Designing a minibinder against HigA

The chosen site on the Shewanella killer suppression protein HigA poses a problem of mixed chemistry. Its helices and neighbouring loops set greasy side chains among acidic and basic ones, so a binder has to cover hydrophobic surface without stranding charges away from water. All structures and binding outcomes here were computational estimates, and none was measured.

Target sequence: MEISFSSKELRVICEQQCEADRQLGESVARVLRARLTDLFAVERYDDMPLGNVRIAFIDSEECITIDIKDGVVMCLISGHMNTPRTLAKTIDWAKVSRLKLVYIGTNL

Starting binder sequence: SIEEIRRQIRKTMKVVFALFRMKPALAEERDIELAEKLEKAFEGNKDNEEALRQILKDFRELLEKLTEVYWEALGKSQ

Predicted starting complex, target first:
């Protein structure tokens, strides 16, 4: 899948291994990189092999939540300019191929 | 459950083969051969829970190796 970032800070953590290690610790950062690699390789969110991947509603917005390690999670929203929707107006995640990372942290 | 193990193998295997296509530089001959051997073992053992748990473990170890190689290569190209 294609991944974008809601902030420079999130982009730096995902793209710069030393910065991820500094901010998250090496153990958590290694798992983050593994989940990012999985995300790059899969076509759909539900093809993820690990991370207890799930759809959640946060402030009435549908997002994908992925477990990393030690209570750290990542949250992603649709990265489409025009997000695919079902007849029920929920996001049609089977047609989503772009995600935007909006959060890495503990306890959602 | 045995069906959950089958599902986890399919997802892990799909990622392994996707990485070989996306990043051919990761595709050492021995790793491709191992992935193909594990795929065939999965097809031949779908009702053997003990065999399936070992296949899943081996696929996960292979995926972990490929992930580390991917990020190591990215670090060197920067």

The 78-residue binder met HigA with its first and third helices. On the first, K11 hydrogen-bonded to the backbone of target D46, K14 formed a salt bridge with target D47, and V15, A18, L19 and M22 covered a stretch including target T37, F40, A41 and P49. On the third, T67 lay against target A34 and T37, while E68 paired with target R30. W71 nestled among target Q17, R33 and L36, hydrogen-bonding to target Q17, R33 and T37.

This design was the first running best, and each candidate was built on and compared with the running best of the moment. Below, residues belong to the binder unless marked as the target's.

1. L63I and T67S, both on the third helix, reduced predicted binding. I63 only grazed target D38 and P49, as leucine had, and S67 still met target A34 and T37. Elsewhere, W71 rearranged its hydrogen bonds and A18 left target A41. Serine's missing methyl may have loosened the fit, but the mutations were not separated. The starting design stayed.

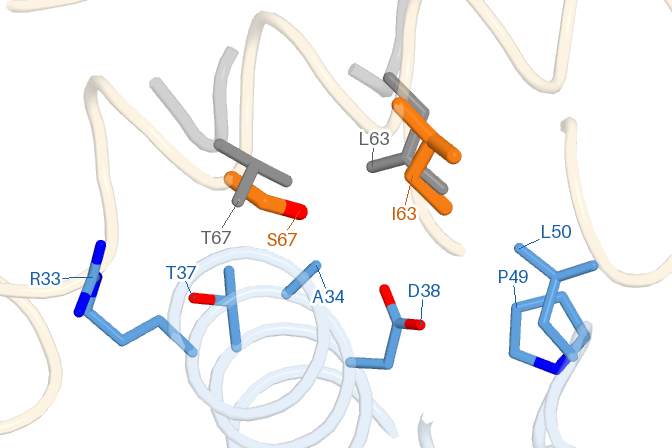
T67S and L63I near target A34, T37, D38 and P49, with old side chains in gray, new ones in orange and target residues in blue. Dashes in these pictures mark polar contacts in a single prediction; the text goes by what most predictions agree on, which may be fewer bonds.

2. With W71F and L74A, the modelled interaction became much weaker, and the pair was dropped. F71 kept contact with target R33 and L36 but lost target Q17 and the tryptophan's hydrogen bonds. A74 touched target T37, whereas leucine had had no steady partner. Shrinking two neighbouring hydrophobic residues at once may have left this end of the interface underfilled.

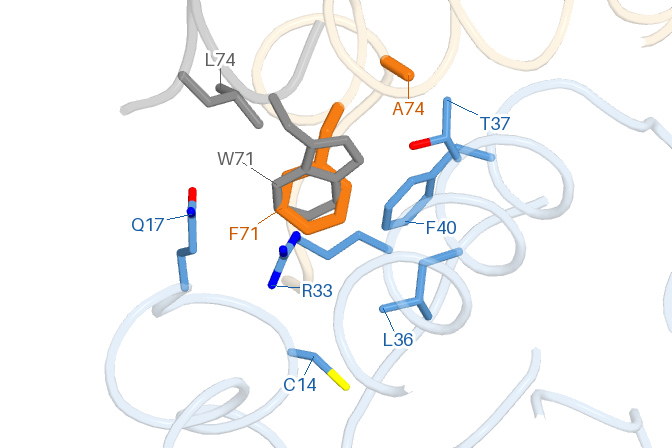
W71F and L74A with target Q17, R33, L36, T37 and F40.

3. K14Y and W71Q were strongly disfavored by the calculation. The binder could no longer be placed reliably, so its new contacts were unknown. The mutations removed the charge facing target D47 and the large ring beside target R33 and L36, and either loss could have mattered. Neither was kept.

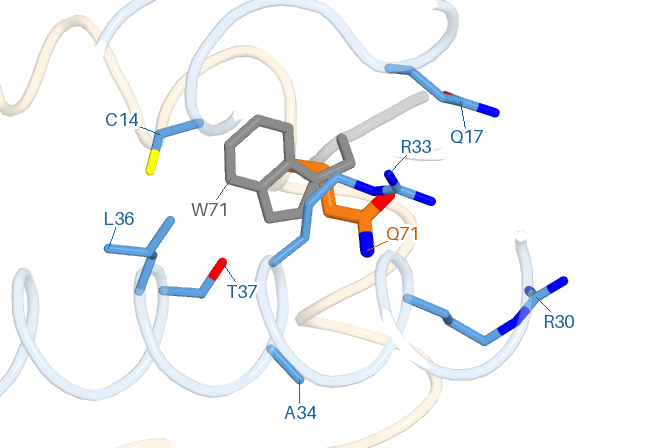
W71Q with target Q17, R33, L36 and T37.

4. K14L and L19R, on the first helix, were predicted to diminish binding and were set aside. L14 touched target D47 but could not form lysine's salt bridge. R19 paired with target D38 and stayed against target A41, giving up target T37. The new ion pair apparently did not repay the lost one and the disturbed packing.

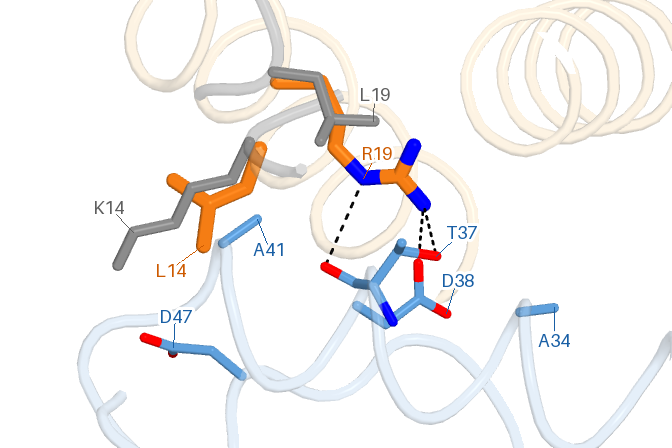
L19R and K14L with target T37, D38, A41 and D47.

5. D47N and W71F improved predicted binding, giving a new running best. The binder's loop residue 47 had no steady partner before or after. F71 gave up the tryptophan's hydrogen bonds but lay against target R33, L36 and F40, and L74 now reached target F40 too. Candidate 2 had carried the same phenylalanine, which suggested that it needed leucine beside it to complete a hydrophobic cluster. A contribution from D47N could not be excluded.

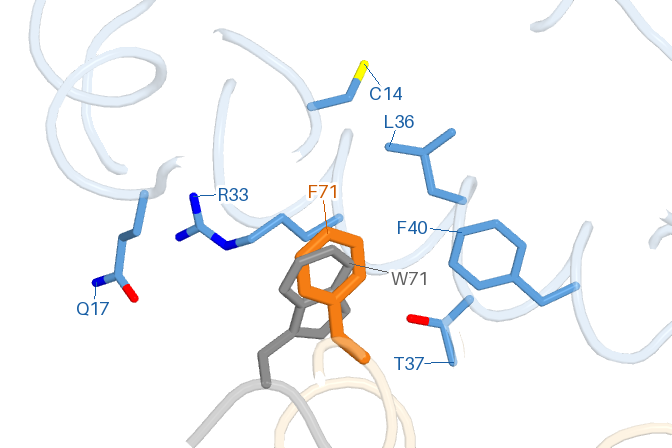
W71F with target R33, L36, T37 and F40.

6. E68R and F71M sharply reduced predicted binding and were discarded. No trustworthy arrangement of the complex emerged. Arginine replaced the acidic partner of target R30 with a like charge, while methionine replaced the flat ring against target R33, L36 and F40 with a flexible chain. Both were plausible causes.

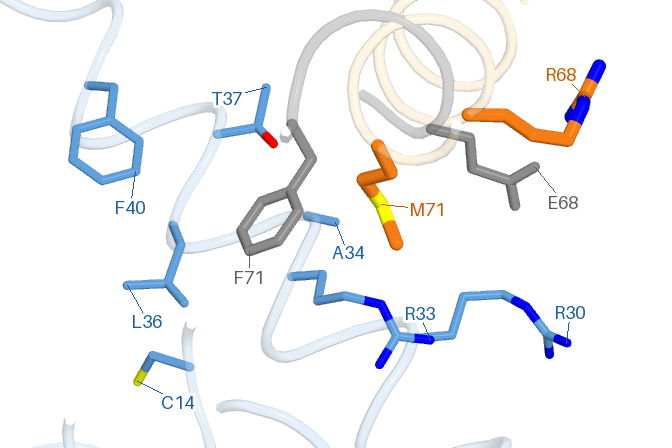
F71M and E68R with target R30, R33, L36 and F40.

7. After A18M and L63T, the modelled interaction was far weaker, so the running best stood. M18 pressed against target A41, which alanine had only brushed, and T63 lost a faint contact with target P49. Meanwhile, F71 and L74 both came away from target F40. Extra bulk on the first helix may have shifted the binder at the third helix's expense.

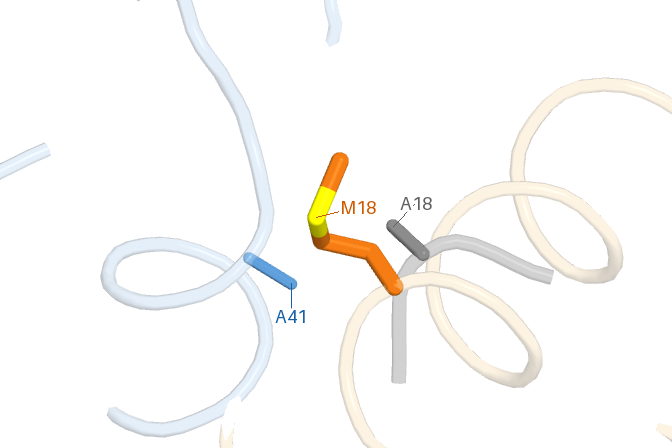
A18M beside target A41.

8. M22P and E68D were predicted to diminish binding greatly, and neither was retained. D68 preserved the salt bridge with target R30, but P22 lost methionine's contact with target A41. L19 also left target A41, and F71 left target F40. Proline lacks the backbone NH that a helix needs, making it a likely culprit, although the shorter acid might also have pulled the binder out of position.

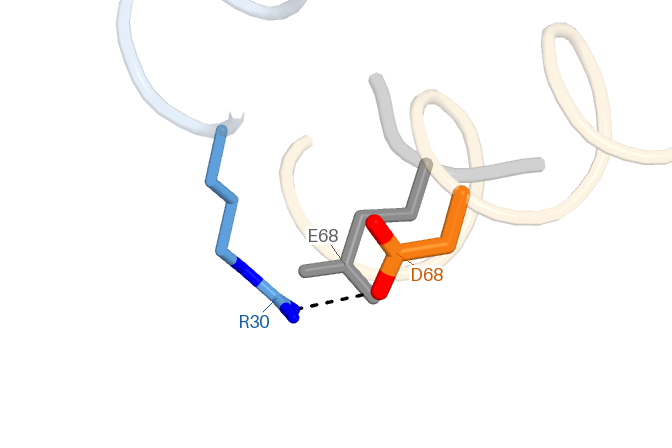
E68D beside target R30.

9. The calculation heavily disfavored K14R with F71A, and the running best was unchanged. R14 kept the positive charge yet only skimmed target D47, losing the salt bridge. A71 scarcely reached target R33 and T37, and its methyl could not cover target L36 and F40 as the ring had. Small packing gains elsewhere evidently did not compensate.

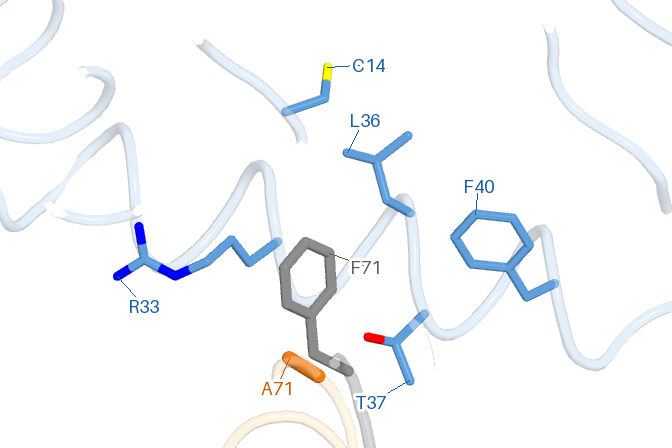
F71A with target R33, L36, T37 and F40.

10. K11L and T67Y left predicted binding about the same and were not adopted. L11 rested against target D47 and P49 but lost the hydrogen bond to the backbone of target D46. Y67 kept threonine's contacts and added hydrogen bonds to target R35 and D38. A gain at one position may have cancelled a loss at the other.

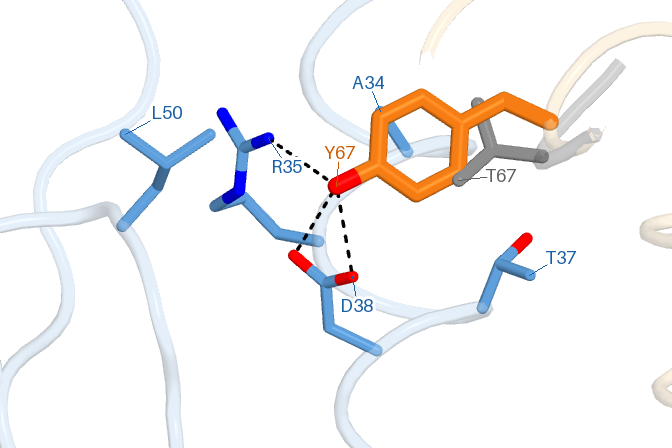
T67Y with target A34, R35, T37 and D38.

11. T67H and G75L were predicted to boost binding, and this candidate became the running best. H67 kept target A34 and T37 while reaching target D38 with a hydrogen bond. L75 settled against target E15 and F40, where glycine had offered almost nothing. A polar ring suited the acid, and leucine plausibly both extended the hydrophobic cluster and steadied the helix. Their separate contributions were unknown.

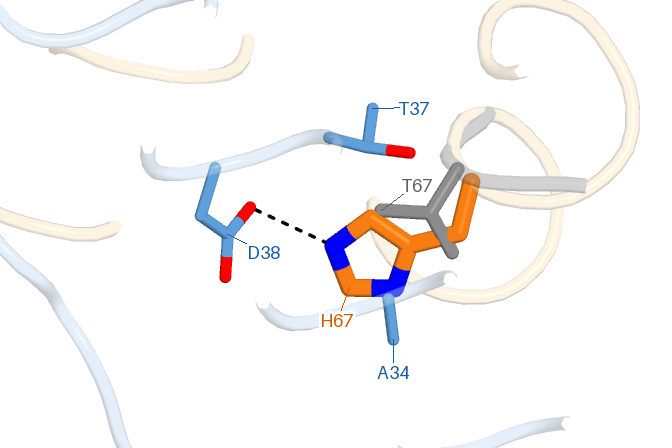
T67H with target A34, T37 and D38.

12. With R60Y and L74M, predicted binding was essentially unchanged. Y60 leaned on target L50, which arginine had hardly reached. M74 kept target F40 and added target A41, while M22 lost that same alanine. Methionine seemed an acceptable substitute for leucine, but the running best stayed.

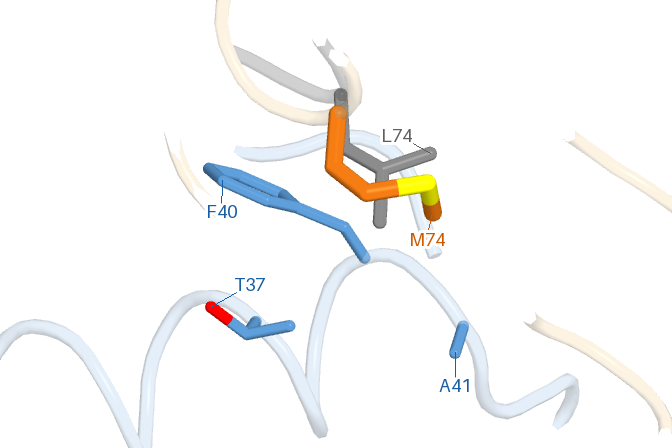
L74M with target T37, F40 and A41.

13. R60M and F71E weakened the modelled interaction and were not carried forward. M60 gained contact with target L50. E71 formed a salt bridge with target R33 but abandoned target L36 and F40, and L75 lost target E15. Covering the hydrophobic patch appeared to be worth more than pairing with the arginine beside it.

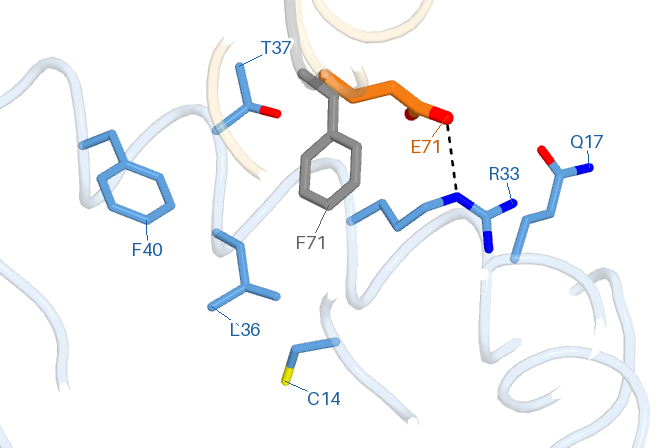
F71E with target R33, L36 and F40.

14. V15D and E68P greatly reduced predicted binding and were rejected. The complex had no dependable geometry. Aspartate put a negative charge where valine had met target P49, near the target's acidic D38 and D47. Proline removed the partner of target R30 and probably strained the third helix.

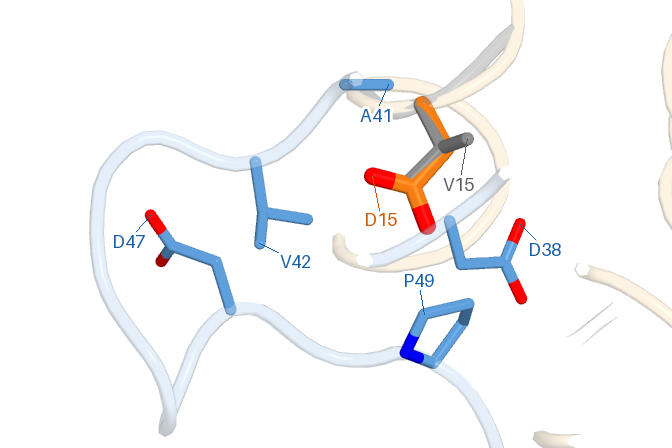
V15D with target D38, D47 and P49, with the variant laid onto the earlier design's pose.

15. V15T with L74F was disfavored by the calculation, leaving the running best in place. T15 kept target P49 and added target D38, while F74 kept target F40 and added target T37. However, L19 lost target T37 and L75 lost target F40. The larger ring may have crowded its neighbours, or the hydroxyl may have suited position 15 less than a methyl.

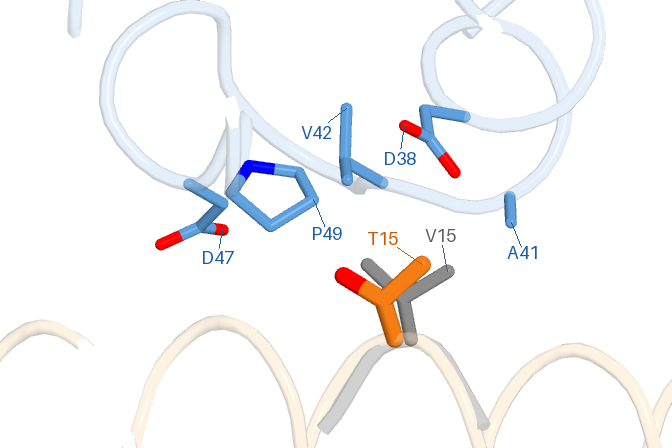
V15T with target D38, A41 and P49.

16. L19Q and L75Y made the modelled interaction much weaker and were dropped. Q19 exchanged packing against target T37 and A41 for a hydrogen bond to target D38. Y75 left target F40, hydrogen-bonding instead to target R33 and the backbone of target Q17. F71 also slipped off target L36 and F40, so the new polar contacts seemed to come at the cost of the hydrophobic cluster.

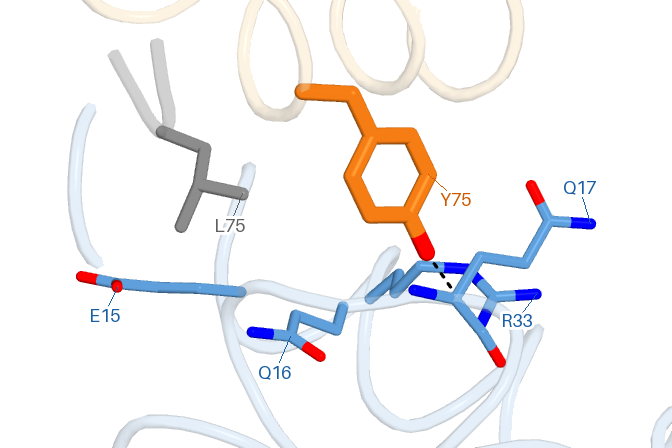
L75Y with target E15, Q16, Q17 and R33, with the old binder laid onto the new pose.

17. Q8I and H67W made no appreciable difference to predicted binding and were not kept. I8, like glutamine, only skirted target P49. W67 preserved histidine's contacts, including the hydrogen bond to target D38, and also reached target L50. The position evidently had room for a larger ring, with no clear benefit.

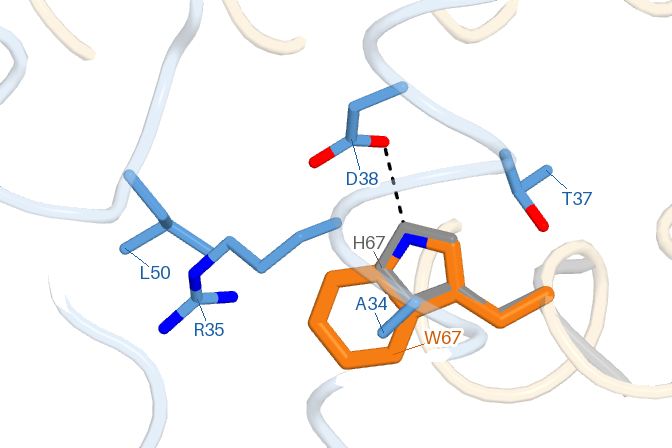
H67W with target A34, T37, D38 and L50.

The best design overall was candidate 11, carrying D47N, T67H, W71F and G75L. Its predicted binding was greatly improved over the start, and its interface was modelled with confidence. At the binder's tip, Q78 also touched target F40 and hydrogen-bonded to the backbone of target I3.

Final binder sequence: SIEEIRRQIRKTMKVVFALFRMKPALAEERDIELAEKLEKAFEGNKNNEEALRQILKDFRELLEKLHEVYFEALLKSQ

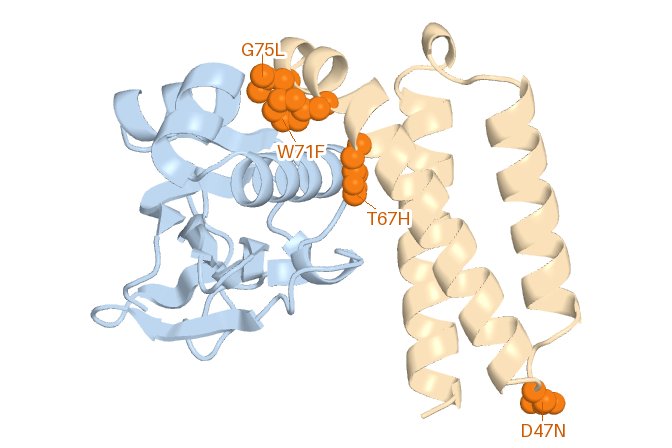
The final complex, with the target in pale blue, the binder in pale orange and side chains that differ from the start as orange spheres.

Because mutations came in pairs, the lessons for single positions are inferences. Above all, the predictions favor a hydrophobic cluster around target L36 and F40: phenylalanine at binder position 71, leucine or methionine at 74, and leucine at 75. At 67 they favor a ring that can hydrogen-bond to target D38, such as histidine. On the first helix, they favor keeping nonpolar V15, L19 and M22 over target P49, T37 and A41, with a small residue at 18. At the edges, they favor retaining K14 opposite target D47 and E68 opposite target R30. They disfavor helical prolines, small or polar residues at 71, and new salt bridges or hydrogen bonds gained by giving up hydrophobic packing.